# Changing a nanobody's interface with PurS

The starting design is a nanobody that sits against a helix and a neighbouring strand of PurS, a subunit of phosphoribosylformylglycinamidine synthase. All structures and binding outcomes here are computed predictions, and none comes from an experiment.

Target sequence: MSTIVVEVMPKAELLDPQGKAVAGALSRIGKGQFSGVRVGKRFELTVDGPIDDATRAAVREIADEILSNSVIEDVVGIHYPDEAGA

Starting design: EVQLLESGGGEVQPGGSLRLSCAASGFTDGNYYDSWYRQAPGKQREWVSTILHSGKIYYAESVKGRFTISRDNAKNTLYLQMSSLRAEDTAVYYCARTLLIIGSGGSITLPAVWGQGTLVTVKP

Predicted complex (target, then binder):
Amino acid sequence: MSTIVVEVMPKAELLDPQGKAVAGALSRIGKGQFSGVRVGKRFELTVDGPIDDATRAAVREIADEILSNSVIEDVVGIHYPDEAGA
Amino acid sequence: EVQLLESGGGEVQPGGSLRLSCAASGFTDGNYYDSWYRQAPGKQREWVSTILHSGKIYYAESVKGRFTISRDNAKNTLYLQMSSLRAEDTAVYYCARTLLIIGSGGSITLPAVWGQGTLVTVKP
């Protein structure tokens, strides 16, 4: 079993209401030195076999089409932590 | 329940052609991708080709230009058209379907289902 990590963030130019809410909460407790917060998604995928080129191509497609909405989000990372040189 | 069955293997002369089929049954609708792999005696299983859910197609460099993957969704059947066959293409060929499963707890898994294989022999 291998783990694959996909990271998705709202596009930098778009409103992030969850990040704005977190920044507001920080300001209210006196931690307002943070001028902004951006909130994204981290997906962990479990694969039954070795990670080959087919898996990598499929994961890119899954990230772009299932795990993110390409109109409002960017896939900012795809990681293979169980591989040497990860 | 779910099952993949390969057929179409056999003996062929160098430079010859074969068409492999992989019939899929028992699968529900969902996101998946289909692949061909091969394993020669004493060697590790080698990826050959993949067709993604979107229809995008990829080939291993060793078979590019000689092999063509295709899928007939109405028949739920995957194909591998092999041409210009060489002795090094001798192997047991397997089809595999990899599923995207999202569990009720939000887990995401990519389990694979394998066929039993079909032997291709390219005579010297």

Residues are numbered sequentially along each chain, without an antibody numbering scheme. The binder's CDR1 and CDR2 loops face the helix: Y33, T50, L52 and Y58 cover target A54, A57 and A58, while H53 and S54 hydrogen-bond to target E61. Framework residues Y37 and W47 meet target D52 to A54. In CDR3, L100 rests on target I62 and I66, and the backbones of I108 and L110 pair with the target strand at T46.

Each design changes the baseline, the best binder so far.

## 1. L110K

In CDR3, L110 lies against target V47 and shares a backbone hydrogen bond with target T46. With lysine here, the design underperforms in silico and has no reliable pose. A charged side chain probably suits this nonpolar spot poorly, and leucine stays.

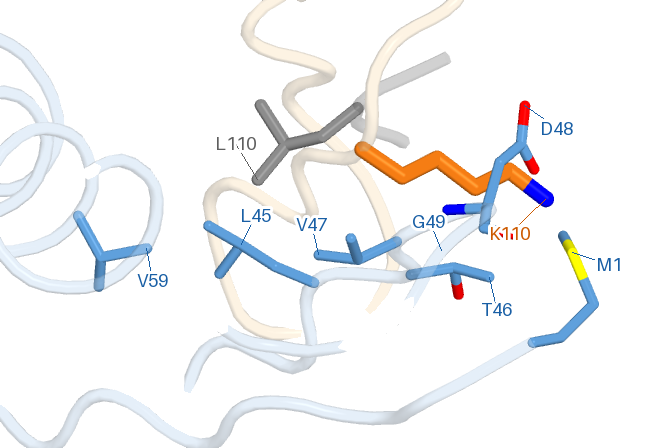
L110K overlaid on the baseline pose near target T46 and V47, with the old side chain gray, the new one orange and target residues blue. In every panel, a dashed line is a polar contact in that particular model; the text counts only contacts that most of the models share.

## 2. N31W

N31 in CDR1, which only grazes target I66, becomes tryptophan. The change is predicted to stabilize the complex greatly, and it enters the baseline.

W31 spreads across target A58, E61, I62 and I66. Elsewhere, binder L110 gains contact with target I62, while binder T109 eases off target T46. The broad ring likely buries hydrophobic helix surface that the small, polar asparagine leaves open.

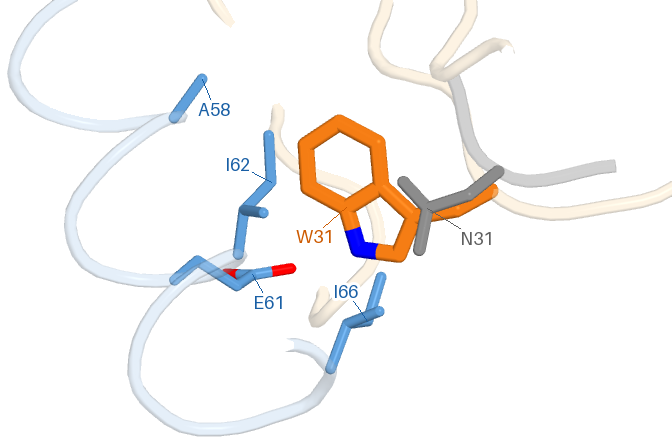
N31W beside target A58, E61, I62 and I66.

## 3. I108V

Valine shortens I108, a CDR3 residue resting on target F43 and L45. The result is a poorer predicted binder. V108 keeps target L45 and the backbone bond to target T46 but no longer reaches F43, suggesting that it fills the space less well.

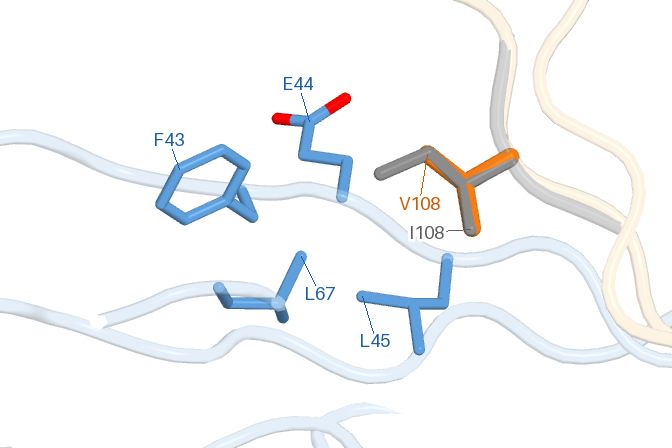
I108V beside target F43 and L45.

## 4. W31Q, T50V, L100T and I108M

Binder W31 and L100 both touch target I62 and I66, T50 touches target A54, and I108 lies on the strand. Changing all four gives a far poorer predicted binder, with no dependable pose. Polar residues at 31 and 100 may weaken the hydrophobic cover of the helix, though no change is isolated.

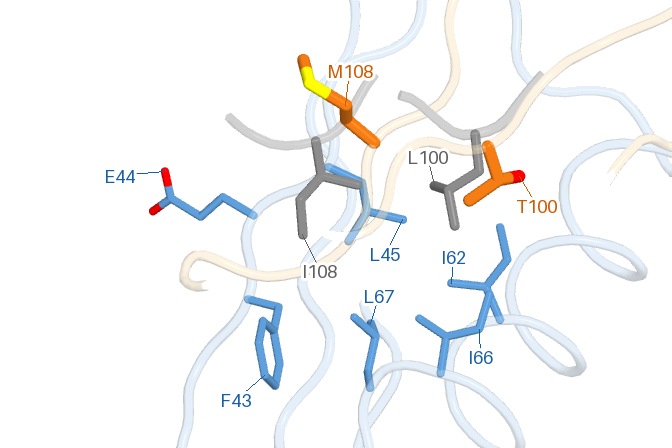
I108M and L100T overlaid on the baseline pose near target F43, L45, I62 and I66.

## 5. S35L

Leucine replaces S35, a CDR1 residue in marginal contact with target A54. This is predicted to destabilize the complex. L35 engages that alanine no better, and binder W47 loses target D53, so the extra bulk may disturb nearby packing.

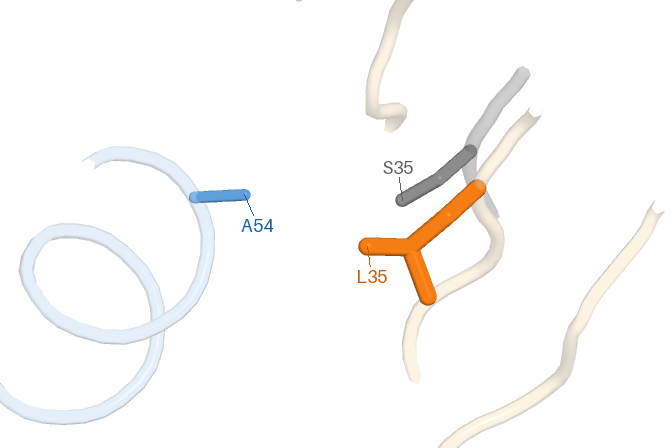
S35L beside target A54.

## 6. W31Y, K56N, I102R and I108V

W31 covers the helix and I108 the strand, whereas K56 in CDR2 and I102 in CDR3 have no lasting target contact. The design performs about level in silico, so the baseline stands.

Y31 retains target E61, I62 and I66 and adds a hydrogen bond to E61. Binder V108 and G106 gain backbone bonds to target E44, R102 skims the target, and W47 loses target D53. Since I108V alone is unfavorable, the other changes may compensate.

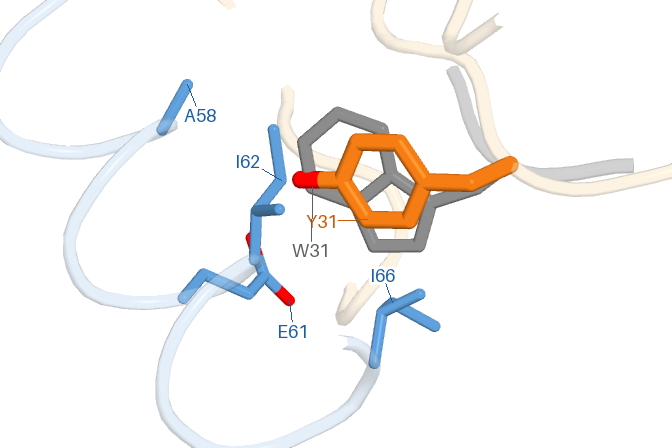
W31Y beside target A58, E61, I62 and I66.

## 7. I108Q

Glutamine takes the place of I108 against target F43 and L45. The design underperforms by a wide margin in silico. Like valine, Q108 keeps target L45 and the T46 backbone bond while losing F43. The larger penalty probably reflects the cost of placing an amide among nonpolar groups.

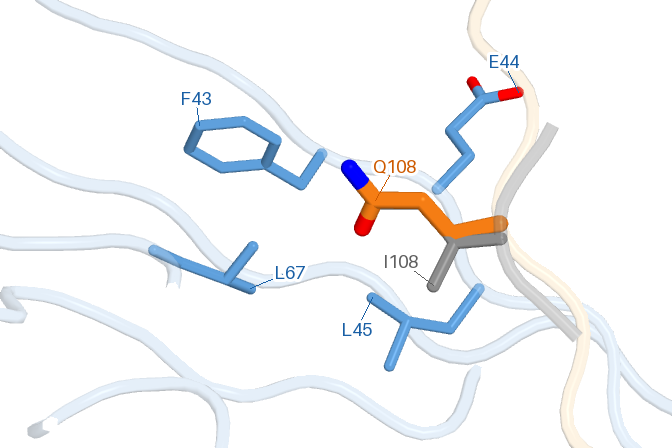
I108Q beside target F43 and L45.

## 8. W31D, S54N, T98R and L100S

W31 and L100 cover target I62 and I66, S54 hydrogen-bonds to target E61, and T98 in CDR3 has no regular target partner. Together the changes are predicted to destabilize the complex severely, and no trustworthy pose emerges. Lost hydrophobic contact and repulsion between binder D31 and target E61 are plausible causes.

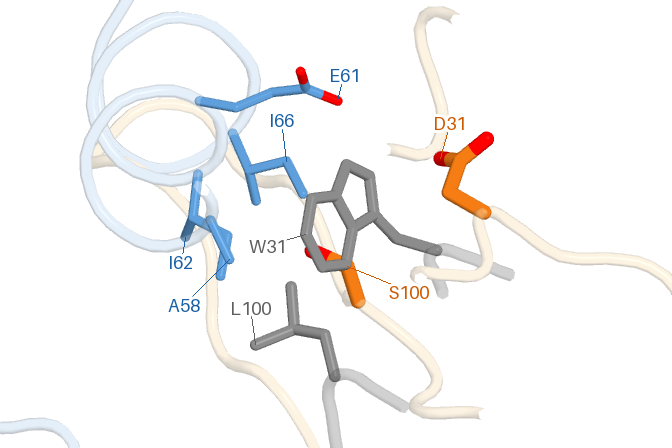
W31D and L100S overlaid on the baseline pose near target E61, I62 and I66.

## 9. S35F

S35, just within reach of target A54, becomes phenylalanine. This makes a much poorer predicted binder whose placement is uncertain. Taken with S35L, it suggests a cramped site where the penalty grows with size.

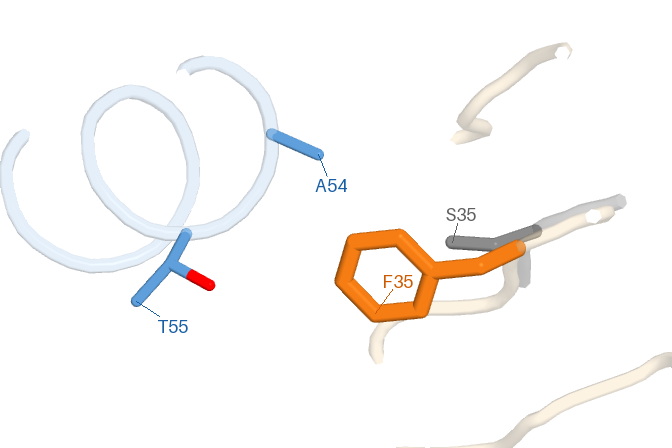
S35F near target A54 and T55.

## 10. W31N, S54N, L100S and I108V

These changes affect the helix contacts of W31 and L100, the bonds from S54 to target E61, and the strand contact of I108. In silico, the design underperforms heavily and cannot be placed with confidence. Asparagine at 31 and valine at 108 are each less favorable in single comparisons, so both likely contribute.

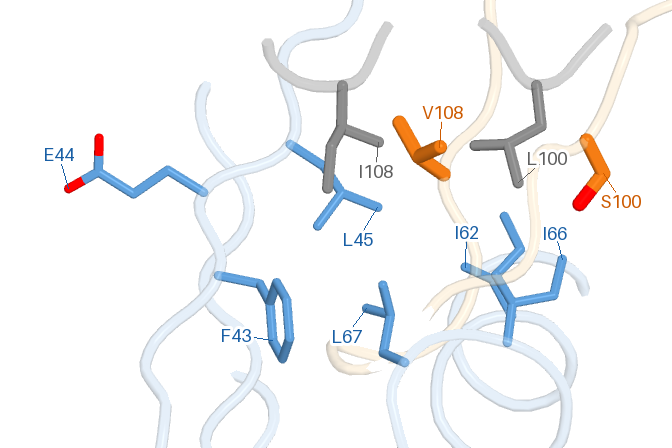
I108V and L100S overlaid on the baseline pose near target F43, L45, I62 and I66.

## 11. W31M, L52W, I108M and T109Y

W31 and L52 share target A58 and E61, while I108 lies on the strand and T109 brushes target T46. The four replacements yield a far poorer predicted binder. The pose is too uncertain for contacts to explain why.

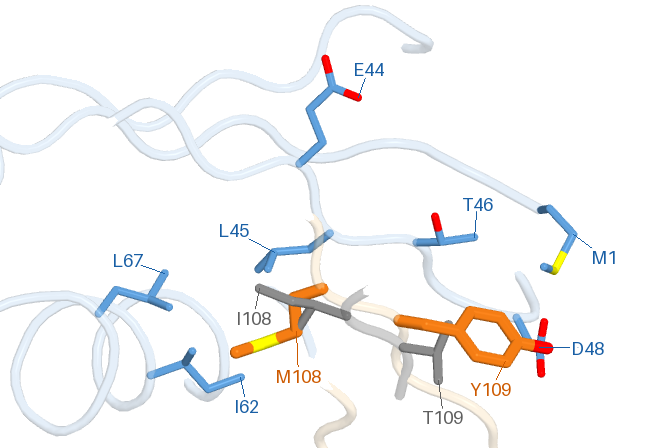
I108M and T109Y near target E44, L45 and T46.

## 12. P111K

Lysine replaces P111, a CDR3 residue with no persistent target contact. The design outperforms the baseline in silico, and K111 is carried forward with W31.

K111 lies against target D48, and binder L110 gains a backbone bond to the same residue. Binder H53 and T109 pick up contacts, while L100 leaves target I62 and I66. Lysine may help through charge attraction, and removing proline may free the backbone to extend its strand pairing.

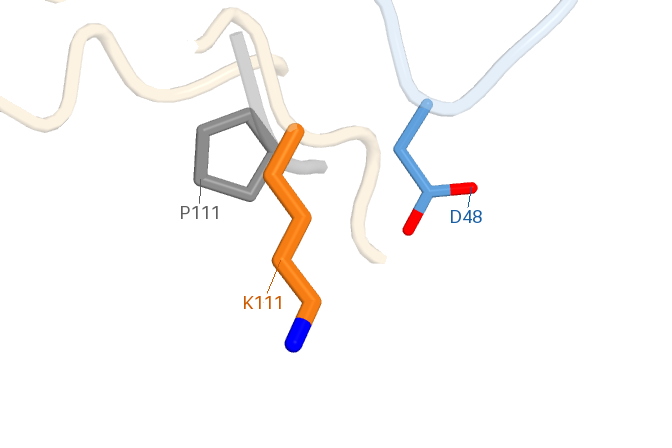
P111K beside target D48.

## 13. Y33H, Y58R, I108L and K111G

Binder Y33, Y58, I108 and K111 touch target A58, A57, L45 and D48, respectively. A large destabilization of the complex is predicted for this set of changes.

H33 and R58 only skim the helix, G111 loses target D48, and binder A112 loses its backbone bond to that residue. L108 sits against target F43 and L45, so the other changes are likelier causes.

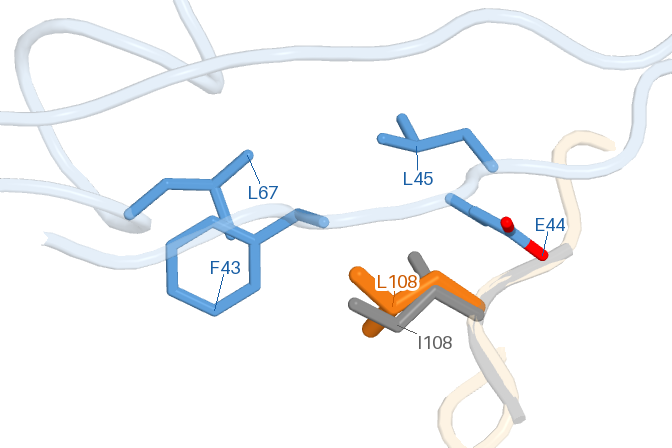
I108L beside target F43 and L45.

## 14. Y33F, T50Y, L52W and H53R

Y33, T50 and L52 cover the helix alanines, and H53 makes a backbone hydrogen bond to target E61. The changed design underperforms sharply in silico.

All three new rings touch the helix, but neither R53 nor S54 bonds to target E61, and binder A112 loses its bond to target D48. Bulky residues at 50 and 52 may push CDR2 out of hydrogen-bonding position.

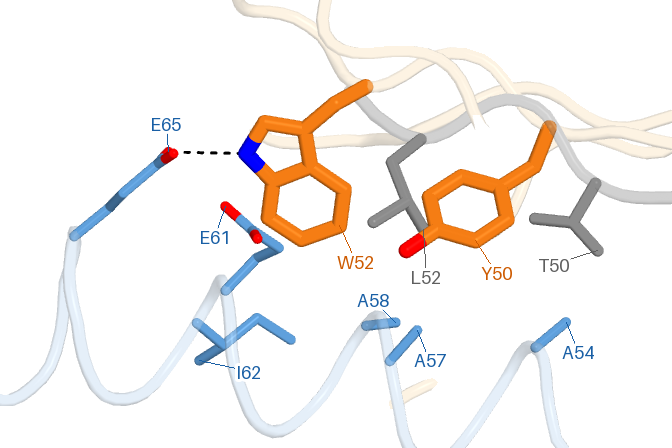
L52W and T50Y beside target A54, A57, A58 and E61.

## 15. S35T, T50V, L52I and Y58V

S35 and T50 face target A54, L52 spans target A57, A58 and E61, and Y58 rests on target A57. The combination is a better predicted binder, and all four changes join the baseline.

T35, V50 and I52 keep their predecessors' partners, while V58 scarcely reaches target A57. Binder W47 gains target D52, but H53, T109 and K111 lose contacts. Compact, β-branched side chains may suit the nanobody's strands and the alanine-rich surface opposite, although the contacts do not explain the gain or single out one change.

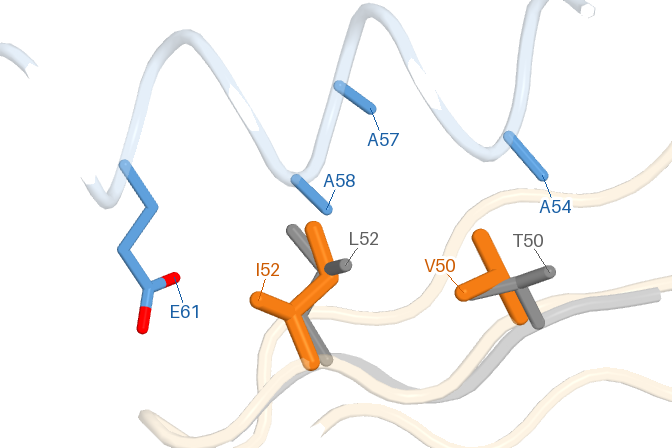
L52I and T50V beside target A54, A57, A58 and E61.

## 16. Y33L

Y33 in CDR1, which rests on target A58, becomes leucine. The change is predicted to destabilize the complex strongly. L33 still touches that alanine, and binder T109 and K111 regain contacts, but W31 loses target E61. The tyrosine ring may cover the helix better or support W31.

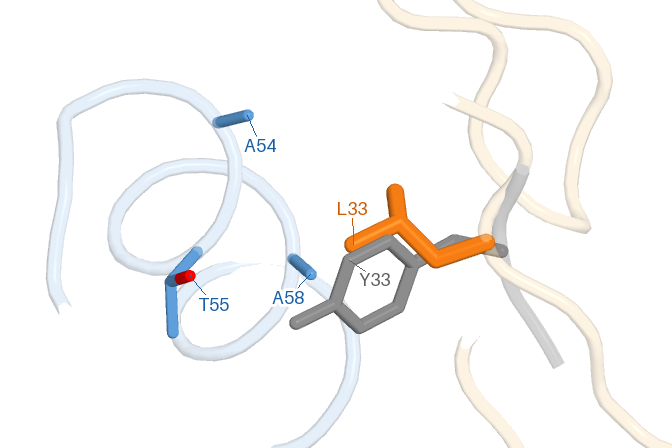
Y33L beside target A54, T55 and A58.

## 17. S54R, V58S, I108L and L110R

S54 bonds to target E61, V58 grazes target A57, I108 touches target L45, and L110 contacts target V47 and I62. With these replaced, the design is a much poorer predicted binder and lacks a credible pose. As with L110K, charge at a hydrophobic site is a likely cause, though losing S54 may also matter.

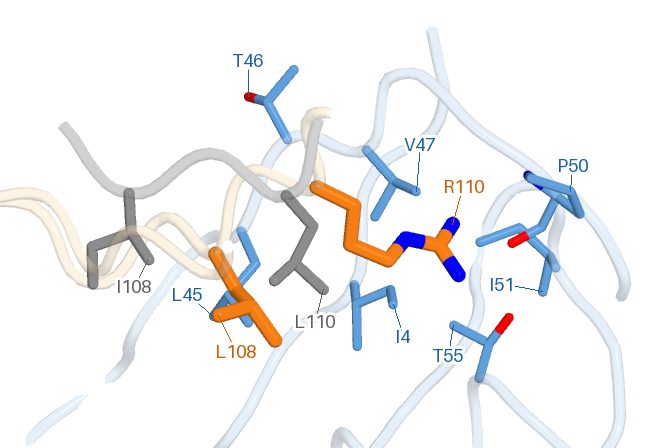
L110R and I108L overlaid on the baseline pose near target L45, T46 and V47.

## 18. W31Y, I52L, K56N and L99P

W31 and I52 lie on the helix, K56 brushes target E61, and L99 in CDR3 makes no consistent target contact. Predicted binding is about unchanged, and the changes are not kept.

Y31 again covers the helix and hydrogen-bonds to target E61, while L52 keeps isoleucine's partners. Binder H53, T109 and K111 regain contacts, and S54 loses its backbone bond. Tyrosine appears to be a workable substitute at 31.

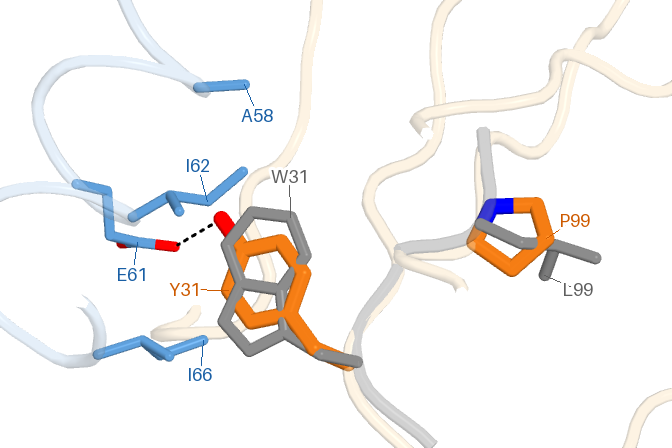
W31Y and L99P with target A58, E61, I62 and I66.

## 19. I108L

I108, now touching target L45 and backbone-bonded to target T46, becomes leucine. The design roughly matches the baseline in silico, so isoleucine remains. L108 preserves both interactions, suggesting that size and hydrophobicity matter more here than branching.

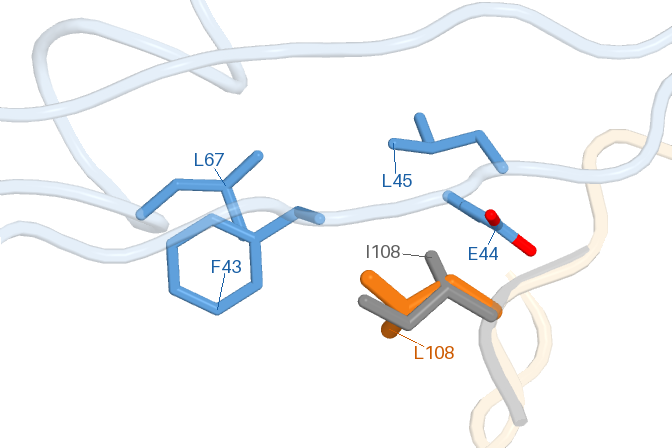
I108L near target F43, L45 and L67.

## The best design and what PurS asks of a binder

Design 15 is the best overall and a far better predicted binder than the start, with a confidently modelled interface. It carries N31W, S35T, T50V, L52I, Y58V and P111K.

Final design: EVQLLESGGGEVQPGGSLRLSCAASGFTDGWYYDTWYRQAPGKQREWVSVIIHSGKIVYAESVKGRFTISRDNAKNTLYLQMSSLRAEDTAVYYCARTLLIIGSGGSITLKAVWGQGTLVTVKP

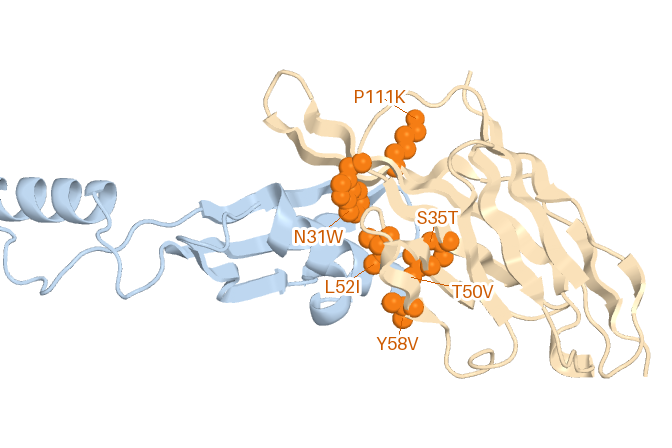
The final complex, with the target pale blue, the binder pale orange and side chains that differ from the start as orange spheres.

On the helix, the predictions favor an aromatic residue at binder position 31 over target I62 and I66, and tyrosine at 33 over target A58. As a group, compact residues at 35, 50, 52 and 58 suit the alanine-rich face, flanked by hydrogen bonds from binder S54 to target E61 and from binder Y37 to target D52.

Along the strand, they favor CDR3 backbone pairing with target T46 and D48, supported by isoleucine or leucine at binder position 108, leucine at 110 and lysine at 111. They disfavor a shorter or polar side chain at 108, positive charge at 110, bulk at 35 and, less certainly, large rings at 50 and 52.